# Designing a minibinder against a bacterial FeoA-like protein

The target is a bacterial ferrous iron transporter FeoA-like domain-containing protein.

Target sequence: MSKFAAAVRSLADLIPGQRARVAAVSGPAASRNRLLEMGLTRGTVIELIRVAPLGDPIELELRGYRLSVRRAEAANVSIESA

Starting minibinder: MKNKKISLEEYKKYLEEFSKILGIPYPIEDHLEVAKQRLEHGEKLTYKETGENLRNMFEFLIENFDYSKEQIKKVEELLKKLQ

Computed backbone of the complex, before any changes:
Amino acid sequence: MSKFAAAVRSLADLIPGQRARVAAVSGPAASRNRLLEMGLTRGTVIELIRVAPLGDPIELELRGYRLSVRRAEAANVSIESA
Amino acid sequence: MKNKKISLEEYKKYLEEFSKILGIPYPIEDHLEVAKQRLEHGEKLTYKETGENLRNMFEFLIENFDYSKEQIKKVEELLKKLQ
């Protein structure tokens, strides 16, 4: 696989400094709608900025702002190469 | 924009007000956890950084969702306090 994002599969699998593009958001409608409202829409470029020492939450940068979310939610965001 | 430090308590208060004005499920507790860890590692939280973050989020929101004139005015007033 030449695409790094395809090997990782979801936003939750990024490591700090990696960038990816949102491919889709899945999961229950309420959770999915929340993620979309936070800007995790198809085509959005995101970067993982940091992972808290205990592994959760993670801090993302997208659309010029920082967004902190739990890995369980991030796992519902599929990604592709940016 | 002010480069003055913001306390964790003030930071939480601004995030809560932003979320309440717009009626959105902003992940305040996750933001607080990251902020606490930044402070533990010698970083500082500032009014400028907080304000820039919320303004950019606000601009995304108003491009994609409908908000009342009152909500927009209240957010603008909030953001001025963080400049």

All structures and changes in binding described here are computed predictions, and none has been checked by experiment.

## The edges of the interface

How should the Ile24Val/Arg38Lys/Phe65Leu variant rank in predicted binding against the template, meaning the best design so far? Below it. The binder's Lys38 gains a salt bridge to target Glu59, but stays near the positive Arg50 and now also approaches Arg66. Binder Leu65 loses the phenylalanine's contact with target Glu37, while Val24, like isoleucine, only grazes target Met38. Charge repulsion may contribute, but no mutation is tested alone.

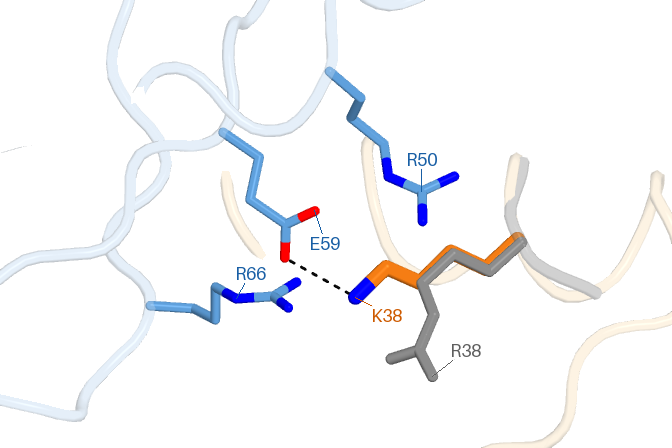
Arg38Lys beside target Arg50, Glu59 and Arg66, with the old side chain gray, the new one orange and target residues blue. Each close-up shows one of several predicted models, with close polar atoms joined by dashes; the text follows the consensus of the predictions, so the two can differ.

Is Ile24Trp predicted to help binding, hinder it, or neither? It hinders. The large indole in this binder loop rests against target Glu37 and Met38, but binder Met57 loses its own contact with Met38. The added bulk may disturb the neighboring packing.

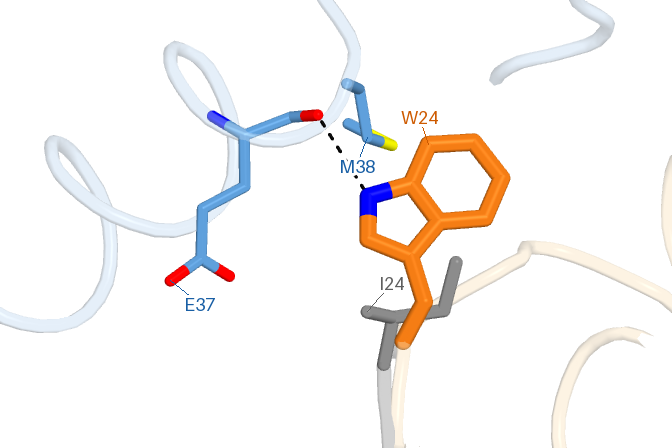
Ile24Trp with target Glu37 and Met38.

Is binding lost in the model with Phe65Pro? No, it is about the same, and the template stays. Proline gives up this binder loop's contact with target Glu37, which suggests that the contact is worth little.

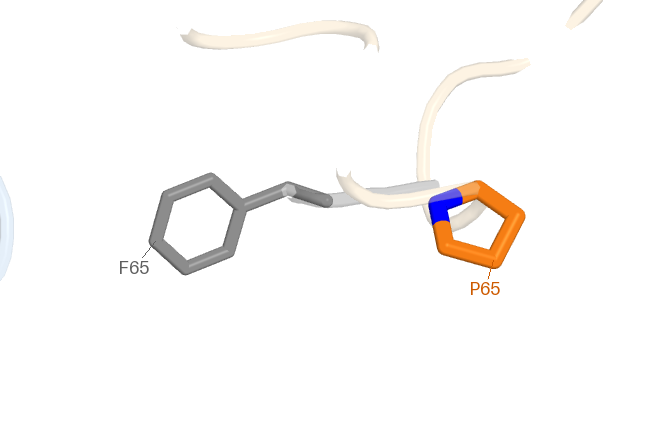
Phe65Pro, with the old binder laid onto the new pose and no target residue near enough to draw.

Does Tyr26Glu/His41Phe/Glu43Met reduce predicted affinity? Yes, sharply, and the binder cannot be placed on the target with confidence. In the template, Tyr26 brushes target Met38 and Arg66, His41 brushes Pro53, and Glu43 forms a salt bridge with Arg50. Putting a charge near Met38 or removing that bridge could be costly, but without a reliable structure the cause remains open.

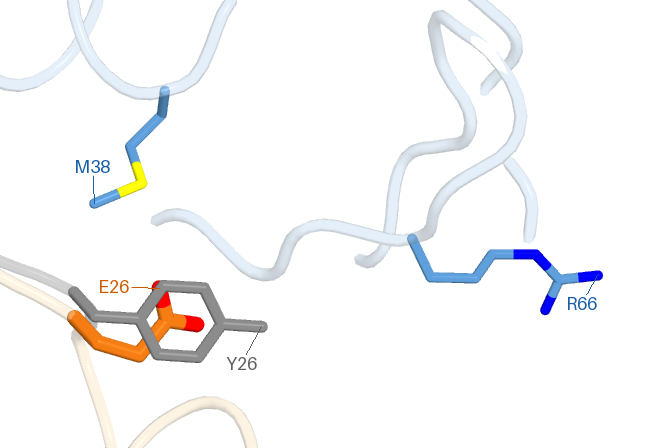
Tyr26Glu with target Met38 and Arg66.

## Along the binder's second helix

Where should Glu29Asp rank against the template in predicted binding? Above it, so this variant becomes the template. Neither acidic side chain touches the target steadily, and the contacts do not explain the gain.

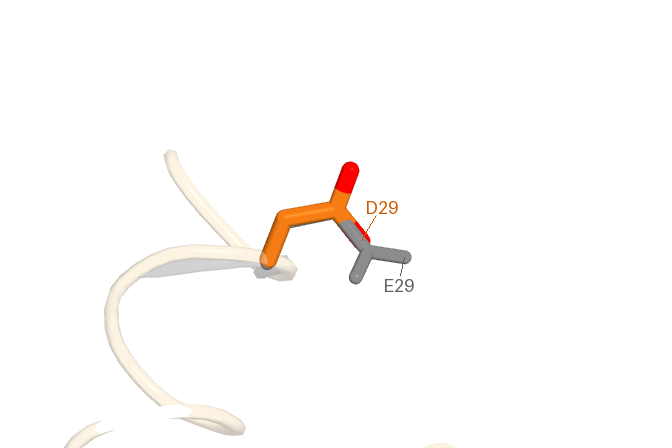
Glu29Asp, with no target residue near enough to draw.

What is the computed verdict on Val34Met: a help, a hindrance, or neither? A large help, and the mutation is carried forward. The binder's valine meets only target Glu59. Methionine keeps that contact and also reaches Arg50, Ile58 and the loop residue Pro57. Its long, flexible, nonpolar side chain probably fills space over the target's strands that valine is too short to cover.

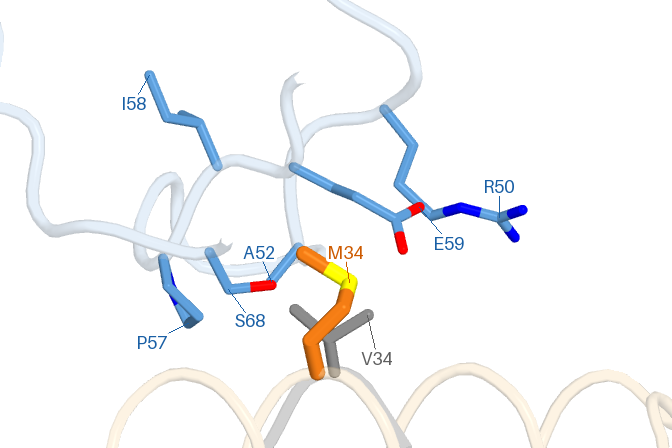
Val34Met among target Arg50, Ala52, Pro57, Ile58, Glu59 and Ser68.

## The third helix and its surroundings

Is predicted binding lost with Met57Gln? No, it is roughly preserved, and the template keeps methionine. In the binder's third helix, Met57 lies against target Met38 and Tyr65, whereas the polar glutamine retains only Tyr65. This position's contact with Met38 seems dispensable.

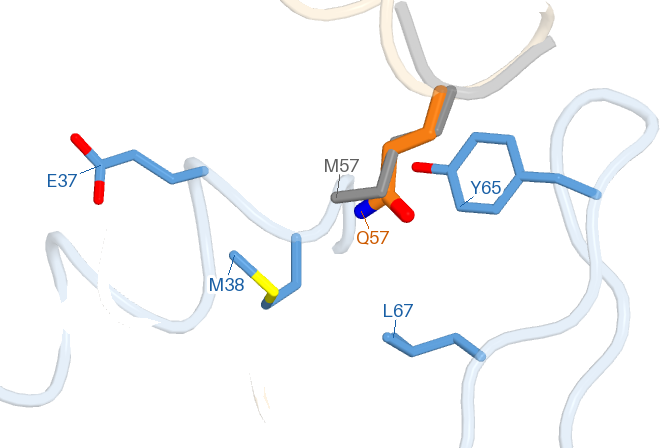
Met57Gln with target Glu37, Met38, Tyr65 and Leu67.

Does Tyr26Phe/His41Ala/Leu61Phe reduce computed affinity? No, affinity seems to increase, and all three mutations enter the template. The binder's Phe26 and Phe61 both settle against target Met38, where tyrosine only skimmed Met38 and leucine only skimmed Glu37. Binder Ala41 sits more snugly on target Pro53 than histidine did.

Other contacts shift too. Binder Asp30 trades its packing against target Pro57 for a hydrogen bond to the Arg70 backbone, Met34 reaches target Ala52, and Pro25 gains target Glu37 while losing a backbone hydrogen bond to Arg34. Aromatic rings suit a methionine's nonpolar surface, which may explain the gain, but the credit belongs to the set.

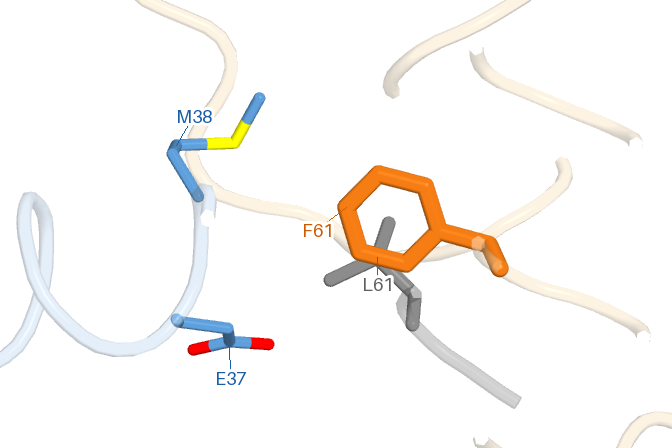
Leu61Phe with target Glu37 and Met38.

How should Phe60Tyr rank in modelled binding? Level with the template, so it is not adopted. Both rings lie against target Arg63 and Tyr65, and tyrosine also touches Gly39. The added hydroxyl apparently fits but earns little.

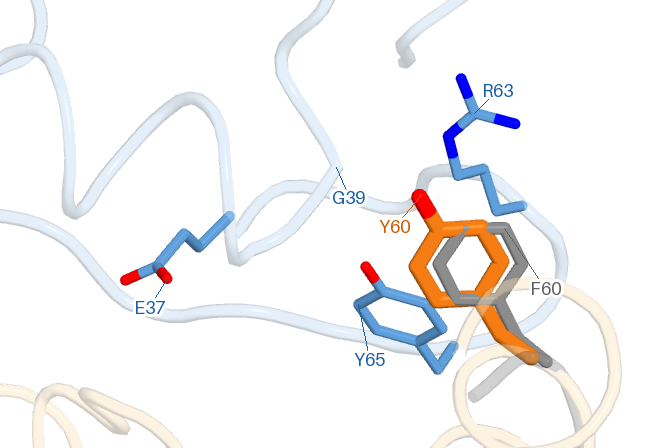
Phe60Tyr with target Glu37, Gly39, Arg63 and Tyr65.

Should Asn56Asp be expected to help or hinder binding? Neither, really, and asparagine stays. The binder's Asn56 hydrogen-bonds to the backbone of target Gly64. Aspartate, which lacks the amide donor, loses that bond but still rests on target Tyr65, so the bond appears to matter little.

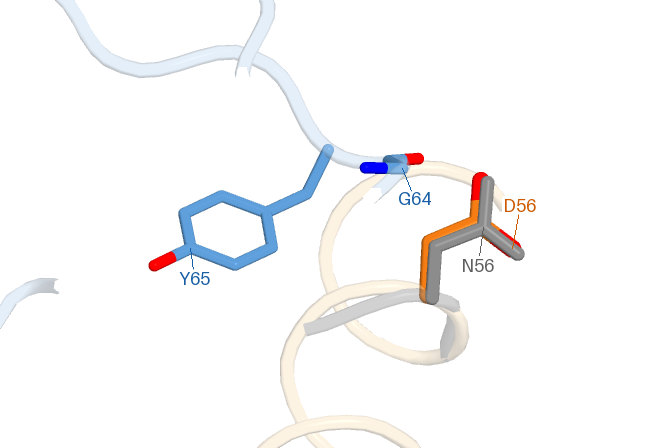
Asn56Asp with target Gly64 and Tyr65.

## The binder's loop and second helix

Is binding predicted to be lost with Asp30Phe/His31Asp/Thr50Leu? Yes, it declines. Binder Phe30 still covers target Ser68, Val69 and Arg70 and removes a like-charge pairing with Glu73, but cannot keep the hydrogen bond to the Arg70 backbone. Binder Asp31 hydrogen-bonds to both the backbone and side chain of target Ser68, yet loses histidine's packing on Leu67 and Ser68. Binder position 50 makes no steady contact either way, and Pro27 comes off target Met38. Losing the histidine ring may matter, though this variant cannot isolate it.

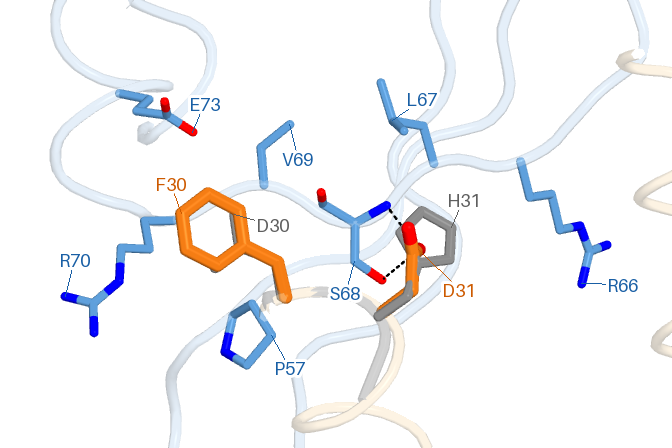
Asp30Phe and His31Asp with target Pro57, Arg66, Leu67, Ser68, Val69, Arg70 and Glu73.

Does Phe26Met/His31Lys/Phe60Leu reduce predicted affinity? Yes, it seems to fall. Binder Met26 and Leu60 keep the same partners as the rings they replace. Lys31 still touches target Ser68, but leaves Leu67 and moves its hydrogen bond from the Ser68 backbone to that of Arg66. Binder Pro27 again loses target Met38. Position 31 is a plausible cause, although the two lost phenyl rings could also contribute.

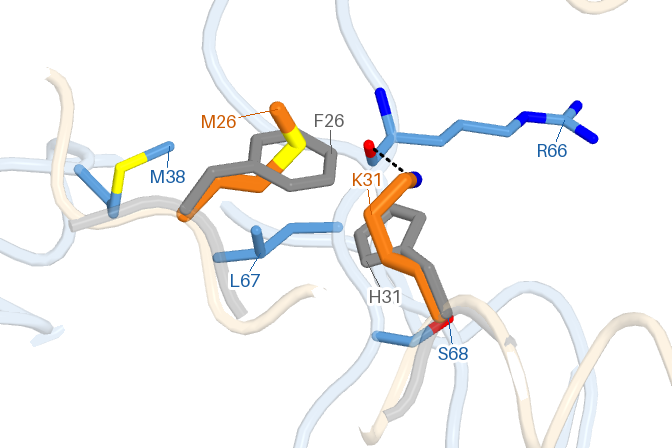
His31Lys and Phe26Met with target Met38, Arg66, Leu67 and Ser68.

Where should Pro27Ala rank in predicted binding? Level with the template, which is kept. The binder's loop proline nestles against target Met38 and Leu67, while alanine only grazes Arg34. Binder Asp30 also loses its hydrogen bond to target Arg70. The contacts do not explain why these losses cost so little.

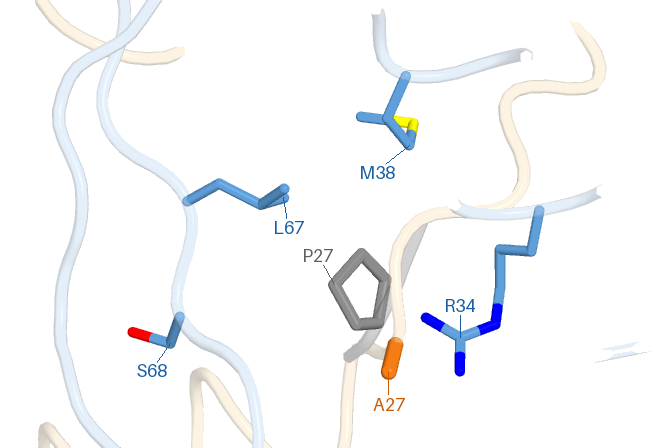
Pro27Ala with target Arg34, Met38, Leu67 and Ser68.

Is Pro27Gly a predicted help, a hindrance, or neither? Neither, so proline remains. Glycine makes no steady target contact and the binder's Asp30 hydrogen bond disappears again, while binder Glu33 picks up target Arg70. Taken with alanine, this suggests that neither the proline ring nor that bond is essential.

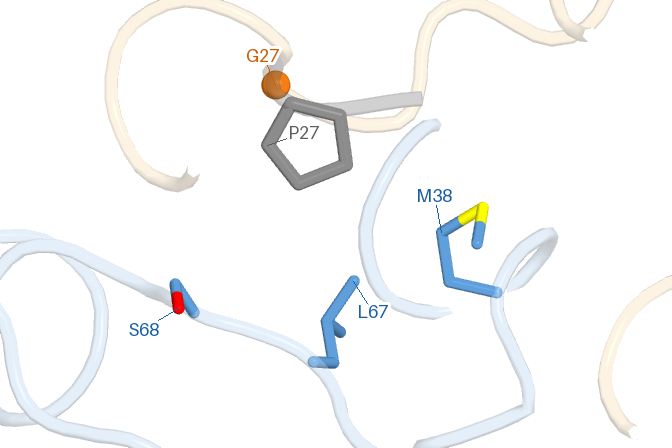
Pro27Gly with target Met38, Leu67 and Ser68.

Is modelled binding lost with Ile24Thr/Pro25Phe/Gln37Asp? Yes, it drops steeply. The binder's Gln37 hydrogen-bonds to the backbone of target Leu54 and Asp56. The shorter aspartate loses both bonds and the packing on Leu54, instead forming a salt bridge with target Arg50 and touching Ala52 as well as Pro53. Binder Phe25 keeps target Arg34 and Met38 but loses Glu37, and Thr24 makes no steady contact.

Elsewhere, binder Phe26 leaves target Met38 and Met34 leaves Ala52, while Glu33 gains a salt bridge to target Arg70. The new ion pairs apparently cannot offset the lost backbone bonds and packing, though the blame cannot be assigned to one mutation.

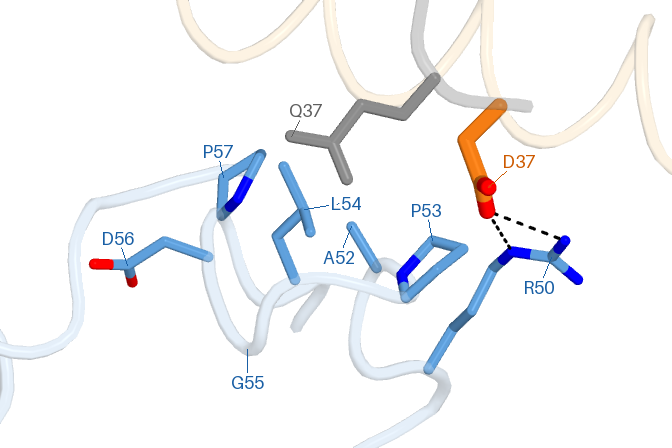
Gln37Asp with target Arg50 and the loop from Ala52 to Pro57.

Does His31Tyr reduce computed affinity? Yes, it seems to decrease. Tyrosine keeps the packing on target Leu67 and Ser68, but hydrogen-bonds to the backbone of Arg66 instead of Ser68. Binder Met57 loses target Met38 and Pro25 loses Glu37, while Glu33 and Phe65 gain contacts with target Arg70 and Glu37, respectively. Of the residues tried here, only histidine both packs against Leu67 and bonds to the Ser68 backbone, which may be why it fits best.

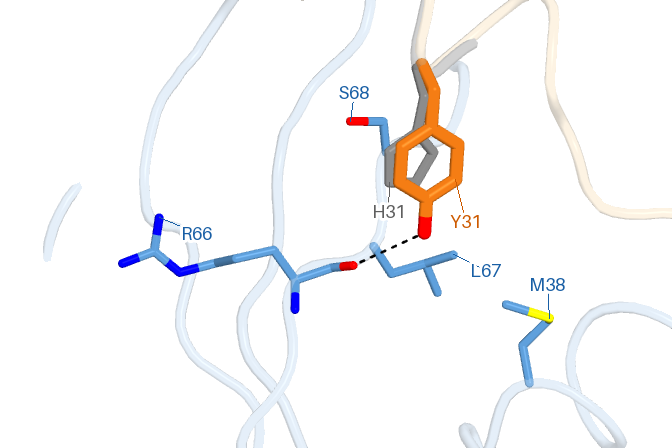
His31Tyr with target Met38, Arg66, Leu67 and Ser68.

## The whole interface

The best design carries Tyr26Phe/Glu29Asp/Val34Met/His41Ala/Leu61Phe. It is predicted to bind far better than the starting design, with a confidently modelled interface.

Final sequence: MKNKKISLEEYKKYLEEFSKILGIPFPIDDHLEMAKQRLEAGEKLTYKETGENLRNMFEFFIENFDYSKEQIKKVEELLKKLQ

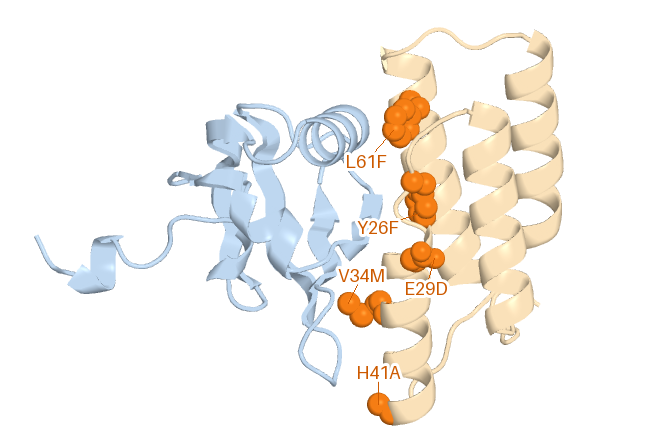
The final complex, with the target pale blue, the binder pale orange and side chains that differ from the start shown as orange spheres.

The predictions favor a long, flexible, nonpolar side chain at binder position 34, where methionine spans target Arg50, Ala52 and Pro57 through Glu59. They favor histidine at 31, against target Leu67 and Ser68. As a group, they also favor phenylalanines at 26 and 61 around target Met38 and a small alanine at 41 against Pro53. Aspartate at 29 is preferred for reasons the contacts do not reveal.

Binder Gln37, which bonds to the target's loop backbone, and Pro25, on the target's helix, look worth keeping, although they were changed only together. Binder Asn53 bonds to the backbone of target Arg66 but was never varied. Positions 27, 56, 57, 60 and 65 tolerate the single mutations tried.

The predictions argue against tryptophan at binder position 24 and tyrosine at 31. Less certainly, they discourage charged residues at 26 or 31, and trading backbone hydrogen bonds and close packing for a new salt bridge.